The site on this target, a protease inhibitor I42 family protein from Bacteroidota, posed a problem of mixed chemistry. Aliphatic and aromatic side chains lay among acidic and basic ones, so a binder had to cover greasy surface without burying polar groups that had no partner. All structures and binding outcomes here were predicted computationally, and none was measured in an experiment.

Target sequence: MRLLIYTLLLLSCLGFSCSNKPAGKSWDSGISPSQTRVIRLTCQPSVEVNTNDSLILRFAERPGRGYNWILATPDTSLTCLKSAGEFRLETVDLDDPEQPVEFRFQAVDEGEEILIFRYLRPWELTKPAFDSCRIAVTIR

Starting nanobody: QVQLVESGGGLVQAGGSLRLSCAASGSISSFRFIGWYRQAPGKQRELVAAIDGRDRYIYADSVKGRFTLSRDNAKNTVYLQMNSLKPEDTAVYYCNVLIGRFYWGQGTQVTVSS

Structure prediction before any mutation:
């Protein structure tokens, strides 16, 4: 039954992700809309960005216990945002330290995207994720 | 973007060996997890063997001592050496890699006859 939810989300992305009429508040990260901006945030319900903006999502994870944040949004549903990878510290304290991870995107076209992140152990894929984050991104 | 292609599956008699390969089209040097899963008809997909981002090896109890996971970083390829194969090992074997998101291969059939 989670398959139906994924199907509906994919259909929404295919039909509406790049529409030009997002409802939302204006956003910035301290640079003008006429220039490339870098917008940094954590999990929140929605964000509005401009075309050519960089969007950086920052999470905390405990990789020593096997927990990783992953991008669960399918690549085929990302048409307005282009993933630019993630950044993790390689030399972090041992003994289960909490470590930052950043997921980076470029806004390449106007529209709407849904980003879904899940926090889980890769070997426990049949269990519900320990945590999740859903962000509605409006690109102007 | 990473594309994964499995190979090396086939039909083998019980007690035999196979070596599965998983070739990645892009760099996997920053992986958090590389694994082999298998799925037999009517069963859930299960972990067989994996390497985490700290180079720790993980094996399912049912394959310990029989299967060996290895990788060749120069070729962007992960291997699963499967020895002492049993009919219970019959399944489609899938390679996956976690780099920000999961990437899955299409799978390769392994059939072990009695």
């Amino acid at each position: 039954m989670r398959l139906l939810i994924y199907t509906l989300l994919l259909l929404s992305c295919l039909g509406f992700s790049c529409s030009n009429k997002p409802a939302g508040k204006s956003w910035d990260s301290g640079i003008s809309p006429s220039q490339t901006r870098v917008i940094r945030l954590t999990c929140q319900p929605s964000v509005e960005v401009n075309t050519n903006d960089s969007l950086i999502l920052r999470f905390a994870e405990r990789p020593g216990r096997g927990y990783n944040w992953i991008l669960a949004t399918p690549d085929t549903s990302l048409t307005c945002l282009k993933s630019a990878g993630e950044f993790r510290l390689e030399t972090v304290d041992l003994d289960d330290p909490e470590q930052p991870v950043e997921f980076r995107f470029q806004a390449v076209d106007e529209g709407e995207e849904i980003l879904i992140f899940r926090y889980l152990r890769p070997w426990e894929l049949t269990k519900p994720a320990f945590d999740s984050c859903r962000i509605a991104v409006t690109i102007r | 973007q990473v594309q994964l292609v499995e190979s090396g599956g086939g039909l083998v008699q019980a007690g035999g060996s196979l070596r599965l390969s998983c070739a990645a089209s892009g760099s996997i040097s920053s992986f958090r997890f590389i694994g082999w899963y298998r799925q037999a008809p009517g069963k859930q997909r299960e972990l067989v063997a994996a390497i985490d981002g700290r180079d720790r090896y993980i094996y399912a109890d049912s394959v310990k001592g029989r299967f060996t996971l290895s990788r060749d970083n120069a070729k962007n390829t992960v291997y699963l050496q499967m020895n002492s194969l049993k009919p219970e090992d019959t399944a489609v074997y899938y390679c996956n890699v976690l780099i920000g998101r999961f990437y899955w291969g299409q799978g390769t059939q392994v059939t072990v006859s009695s």

Residues are numbered sequentially along each chain, not by an antibody scheme. Each design was compared with the baseline, the best design up to that point.

The first design carried R32N in CDR1, and its predicted affinity was lower. The binder's R32 had formed a salt bridge with target E61 and a hydrogen bond with target N68, while lying against the like-charged target R88. Asparagine is shorter and neutral, so the salt bridge was a likely casualty, although the variant could not be placed reliably.

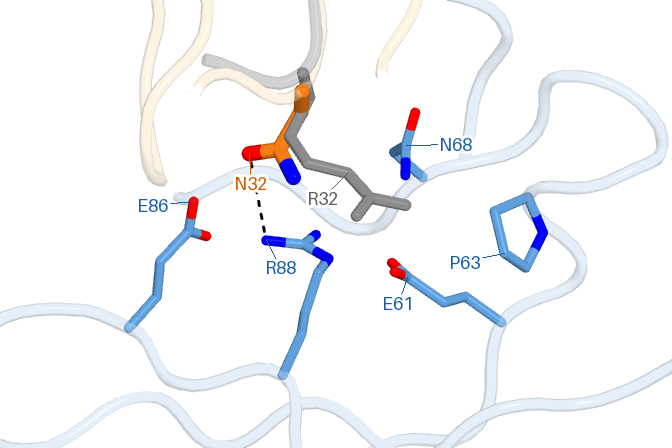
R32N near target E61, N68 and R88, with the old side chain gray, the new one orange and target residues blue. The close-ups each come from a single predicted structure, whose polar contacts are dashed; the text goes by what most predictions agree on, which may be fewer bonds.

L98F, G100N and R101E together, all in CDR3, came out behind in the prediction. Binder L98 had rested on target N68, I70 and P122, and the backbone of G100 had hydrogen-bonded to target L71 and E86. Binder R101 had paired with target D75, which a glutamate would be expected to repel. With an uncertain pose and simultaneous changes, no single cause could be assigned.

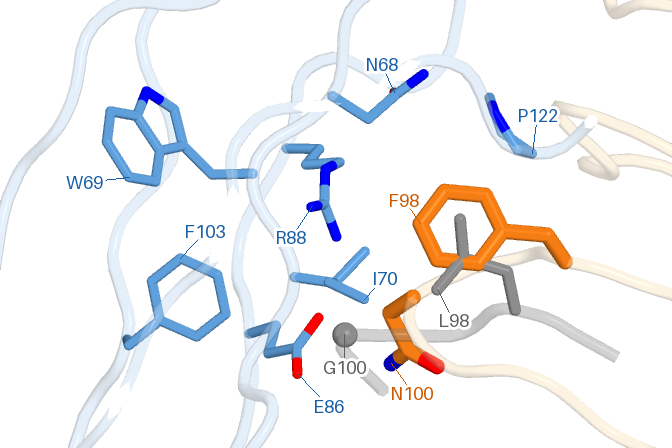
L98F and G100N beside target N68, I70, E86 and P122.

R32D lowered predicted affinity. Aspartate might have suited the nearby target R88, but it also put an acid where arginine had paired with target E61. No dependable pose emerged to show which effect dominated.

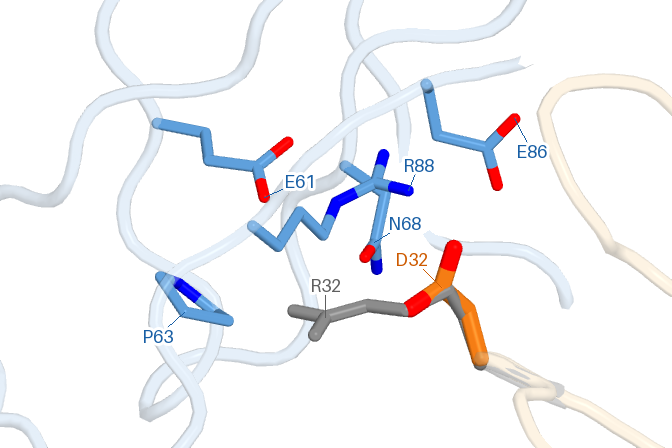
R32D laid onto the baseline pose, near target E61, N68 and R88.

With F102Y in CDR3, the design fell behind in the prediction. The binder's phenylalanine had sat against target I70, L120, P122 and L125, an entirely nonpolar group. The added hydroxyl may have cost room or lacked a partner there, but the pose was too uncertain to tell.

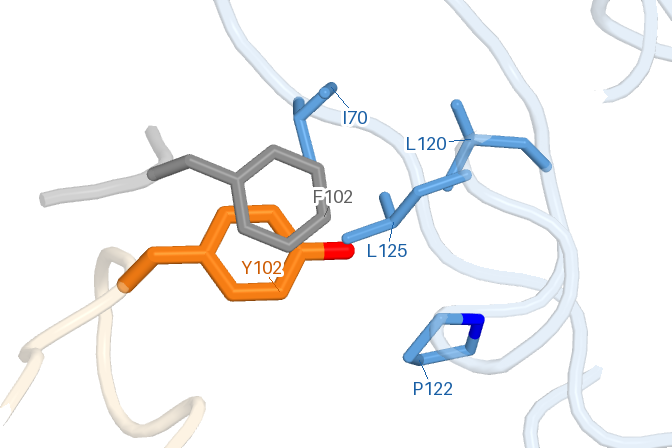
F102Y among target I70, L120, P122 and L125.

Predicted affinity was lower for L98D. It put a charge where the binder's leucine had covered target I70 and P122. Stripping water from a carboxylate is costly, a plausible explanation in the absence of a trustworthy pose.

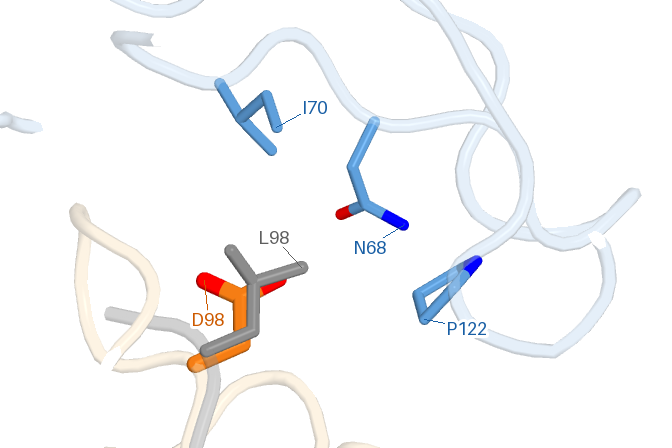
L98D laid onto the baseline pose, beside target N68, I70 and P122.

The CDR3 combination G100W, F102V and Y103H came out behind in the prediction. It added a bulky ring where the binder's backbone had met target L71 and E86, shrank the side chain covering target I70 and L125, and replaced a tyrosine that only grazed target D75. The complex was not modelled with confidence, and the effects could not be separated.

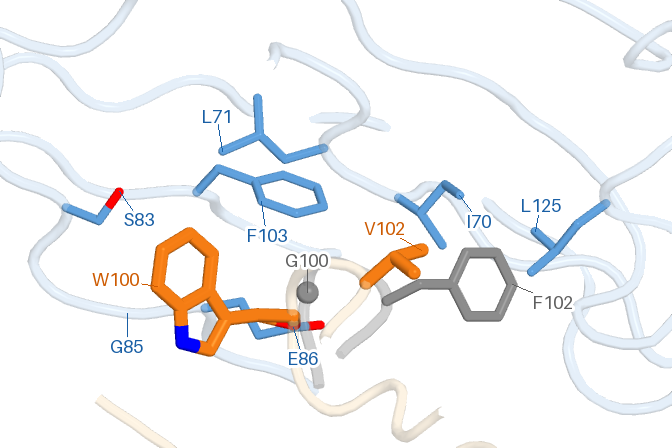
G100W and F102V with target I70, L71, E86, F103 and L125.

G100D alone gave lower predicted affinity. Binder G100 had hydrogen-bonded through its backbone to target E86, so aspartate would have brought two acids together. That repulsion remained an inference, since the pose was unresolved.

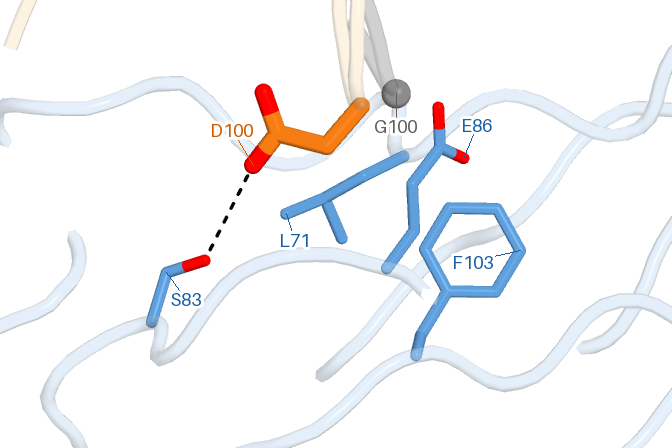
G100D near target L71, E86 and F103.

F33I in CDR1, with R54M and R56L in CDR2, left the design behind in the prediction. Binder F33 had lain against target P122 and W123, whereas both arginines only brushed target G64. Losing the aromatic ring was a reasonable suspect, but it was not tested alone and no reliable pose resulted.

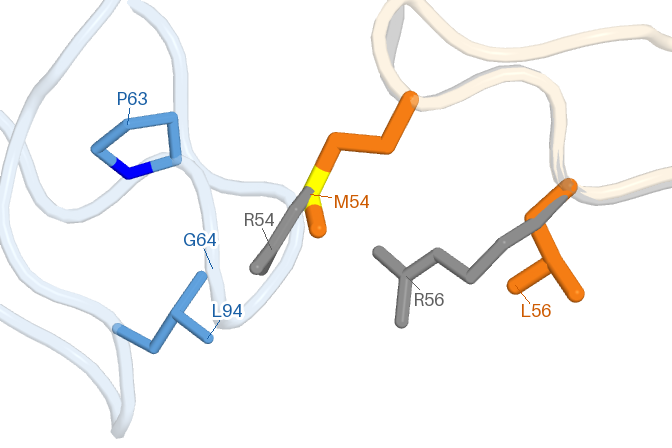
R54M and R56L laid onto the baseline pose, near target P63, G64 and L94.

G53N in CDR2, with L98T and G100F in CDR3, raised predicted affinity greatly, and all three entered the baseline. Binder F100 kept the backbone hydrogen bond to target L71 and gave up the one to target E86, instead packing against target L71, E86 and F103. The ring seemed to fill space that glycine had left empty. The smaller T98 touched only target I70, position 53 had no stable contact before or after, and binder F102 lost contact with target L120. This design alone could not apportion the credit.

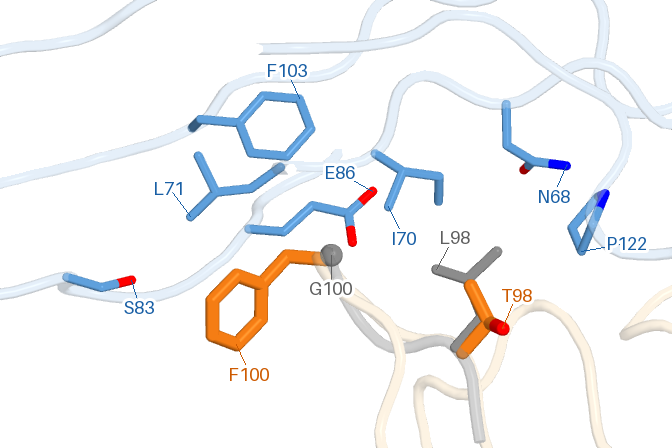
G100F and L98T with target I70, L71, E86, F103 and P122.

D52Y in CDR2 came out far ahead in the prediction and was kept. The binder's aspartate had made no lasting contact. Tyrosine packed against target G66, P122 and W123 and hydrogen-bonded to target N68 and the backbone of target P63. A ring with a polar tip apparently suited this mixed patch. Elsewhere, binder N53 reached target V92, binder R56 met target W123, and binder F102 regained target L120.

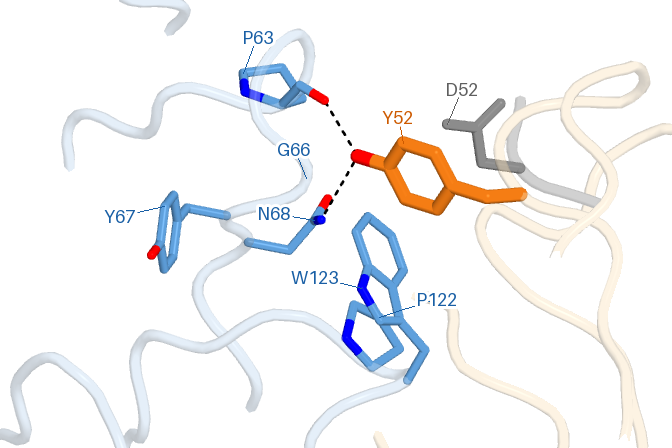
D52Y among target P63, G66, N68, P122 and W123.

Predicted affinity was higher with F102L, which joined the baseline. Leucine retained the phenylalanine's contacts with target I70 and L125 but not L120, and binder T98 lost its contact with target I70. These losses did not explain the gain, though they suggested that an aromatic ring was unnecessary here.

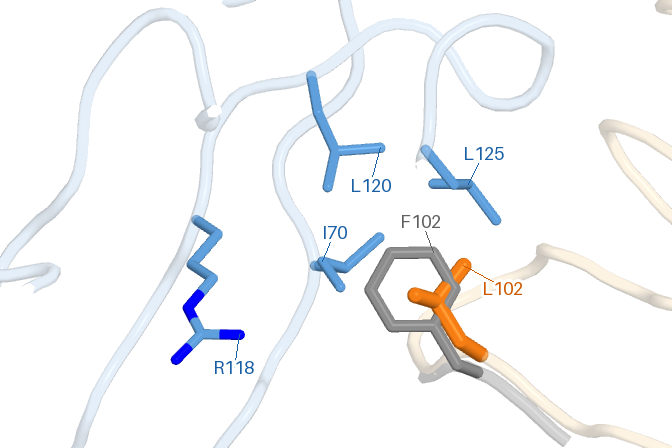
F102L beside target I70, L120 and L125.

The reversion F100G came out far behind in the prediction. In the baseline, the binder's ring had packed against target E86, F87, R88, V101 and F103. Glycine kept the backbone bond to target L71 and recovered the one to target E86, but that packing vanished, as did binder R32's packing on target R88. This single mutation showed that F100 mattered greatly in this background, probably by filling that space.

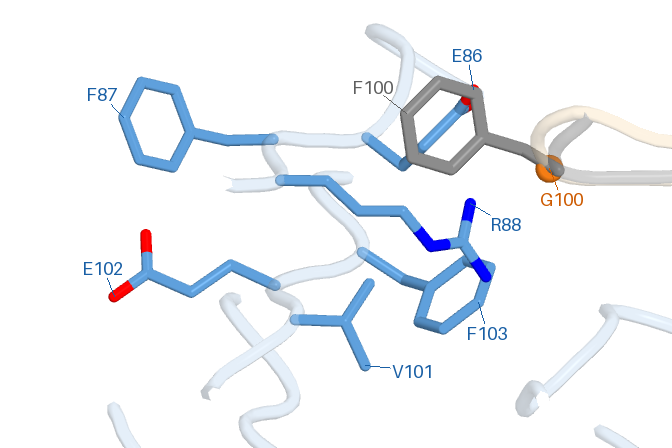
F100G with target E86, F87, R88, V101 and F103.

R32M made predicted affinity much lower. Methionine still packed against target N68 and R88 and touched target P63, but lost the salt bridge to target E61 and the hydrogen bond to N68. Binder N53 gained contact with target P63 and G64, while binder Y37 let go of target L125 and binder Y52 lost its bond to the P63 backbone. Taken with the asparagine and aspartate results, this suggested that the position needed arginine's charged tip as well as its length.

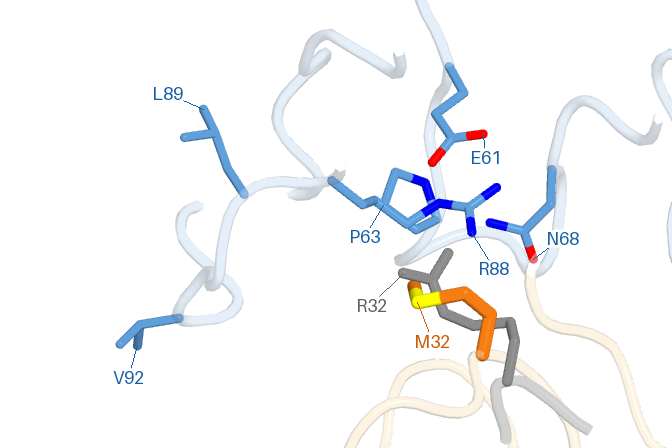
R32M near target E61, P63, N68 and R88.

R56K and I58G in CDR2, with I99L in CDR3, fell far behind in the prediction. Binder position 56 was peripheral with either residue, and L99 preserved the backbone hydrogen bond to target R88. G58, however, lost isoleucine's packing on target W123. The binder's framework Y37 also lost its contacts with W123 and its bond to the target L125 backbone. New contacts from binder R32 to target P63 and binder R54 to target E90 did not compensate. Uncovering W123 was the likeliest cause, though I58G was not tested alone.

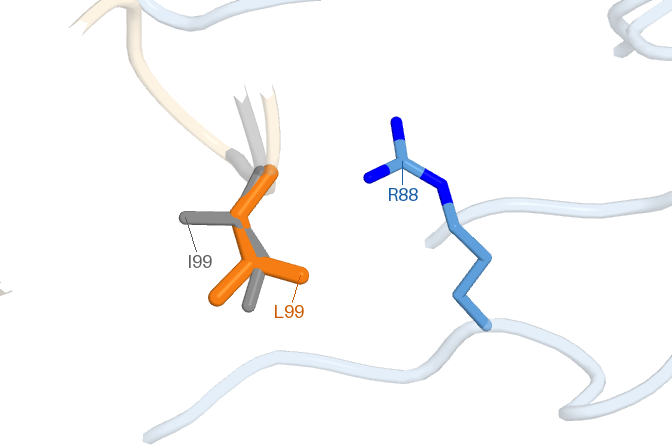
I99L next to target R88.

Predicted affinity was much lower for F33Y, R54N and L102G together. Binder F33 had covered target P122 and W123, R54 had only skimmed target E90, and L102 had covered target I70 and L125. Glycine would have left that last patch bare, but without a credible pose or separate variants the cause stayed open.

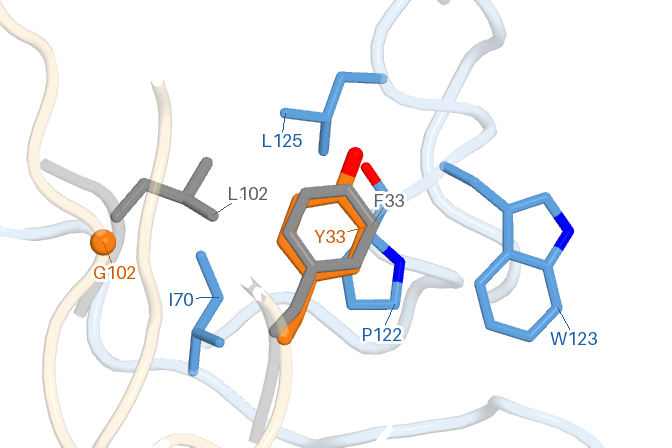
L102G and F33Y laid onto the baseline pose, with target I70, P122, W123 and L125.

The best design overall carried D52Y, G53N, L98T, G100F and F102L. It came out far ahead of the starting nanobody in the prediction, with a confidently modelled interface.

Final sequence: QVQLVESGGGLVQAGGSLRLSCAASGSISSFRFIGWYRQAPGKQRELVAAIYNRDRYIYADSVKGRFTLSRDNAKNTVYLQMNSLKPEDTAVYYCNVTIFRLYWGQGTQVTVSS

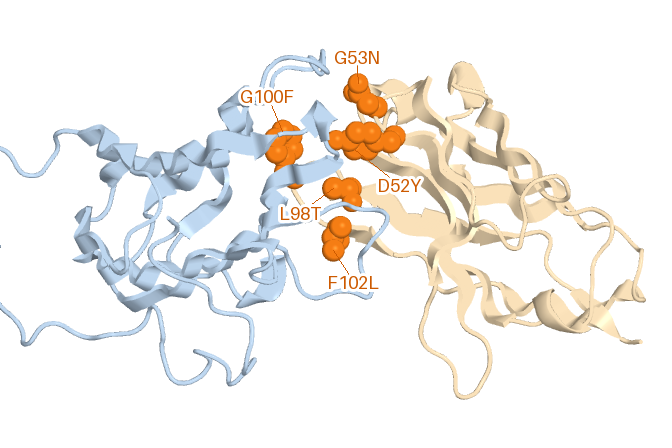
The whole final complex, with the target pale blue, the binder pale orange and side chains that differ from the start as orange spheres.

For this target, the predictions favored three binder residues most clearly: phenylalanine at 100 against target E86 to R88, V101 and F103; tyrosine at 52, combining packing on target P122 and W123 with hydrogen bonds; and arginine at 32, paired with target E61. At binder position 102 they favored a nonpolar side chain over target I70 and L125, with leucine ahead of phenylalanine and tyrosine behind it.

The best model also surrounded target W123 with binder F33, Y37, L47 and I58, bonded Y37 to the backbone of the target's P122 to L125 loop, and paired binder R101 with target D75. Those roles, like the value of binder N53 and T98, were not tested individually. The predictions disfavored acids at binder positions 32, 98 and 100, neutral replacements for R32, and glycine at 100. With less certainty, they also disfavored trimming binder positions 58 and 102 to glycine.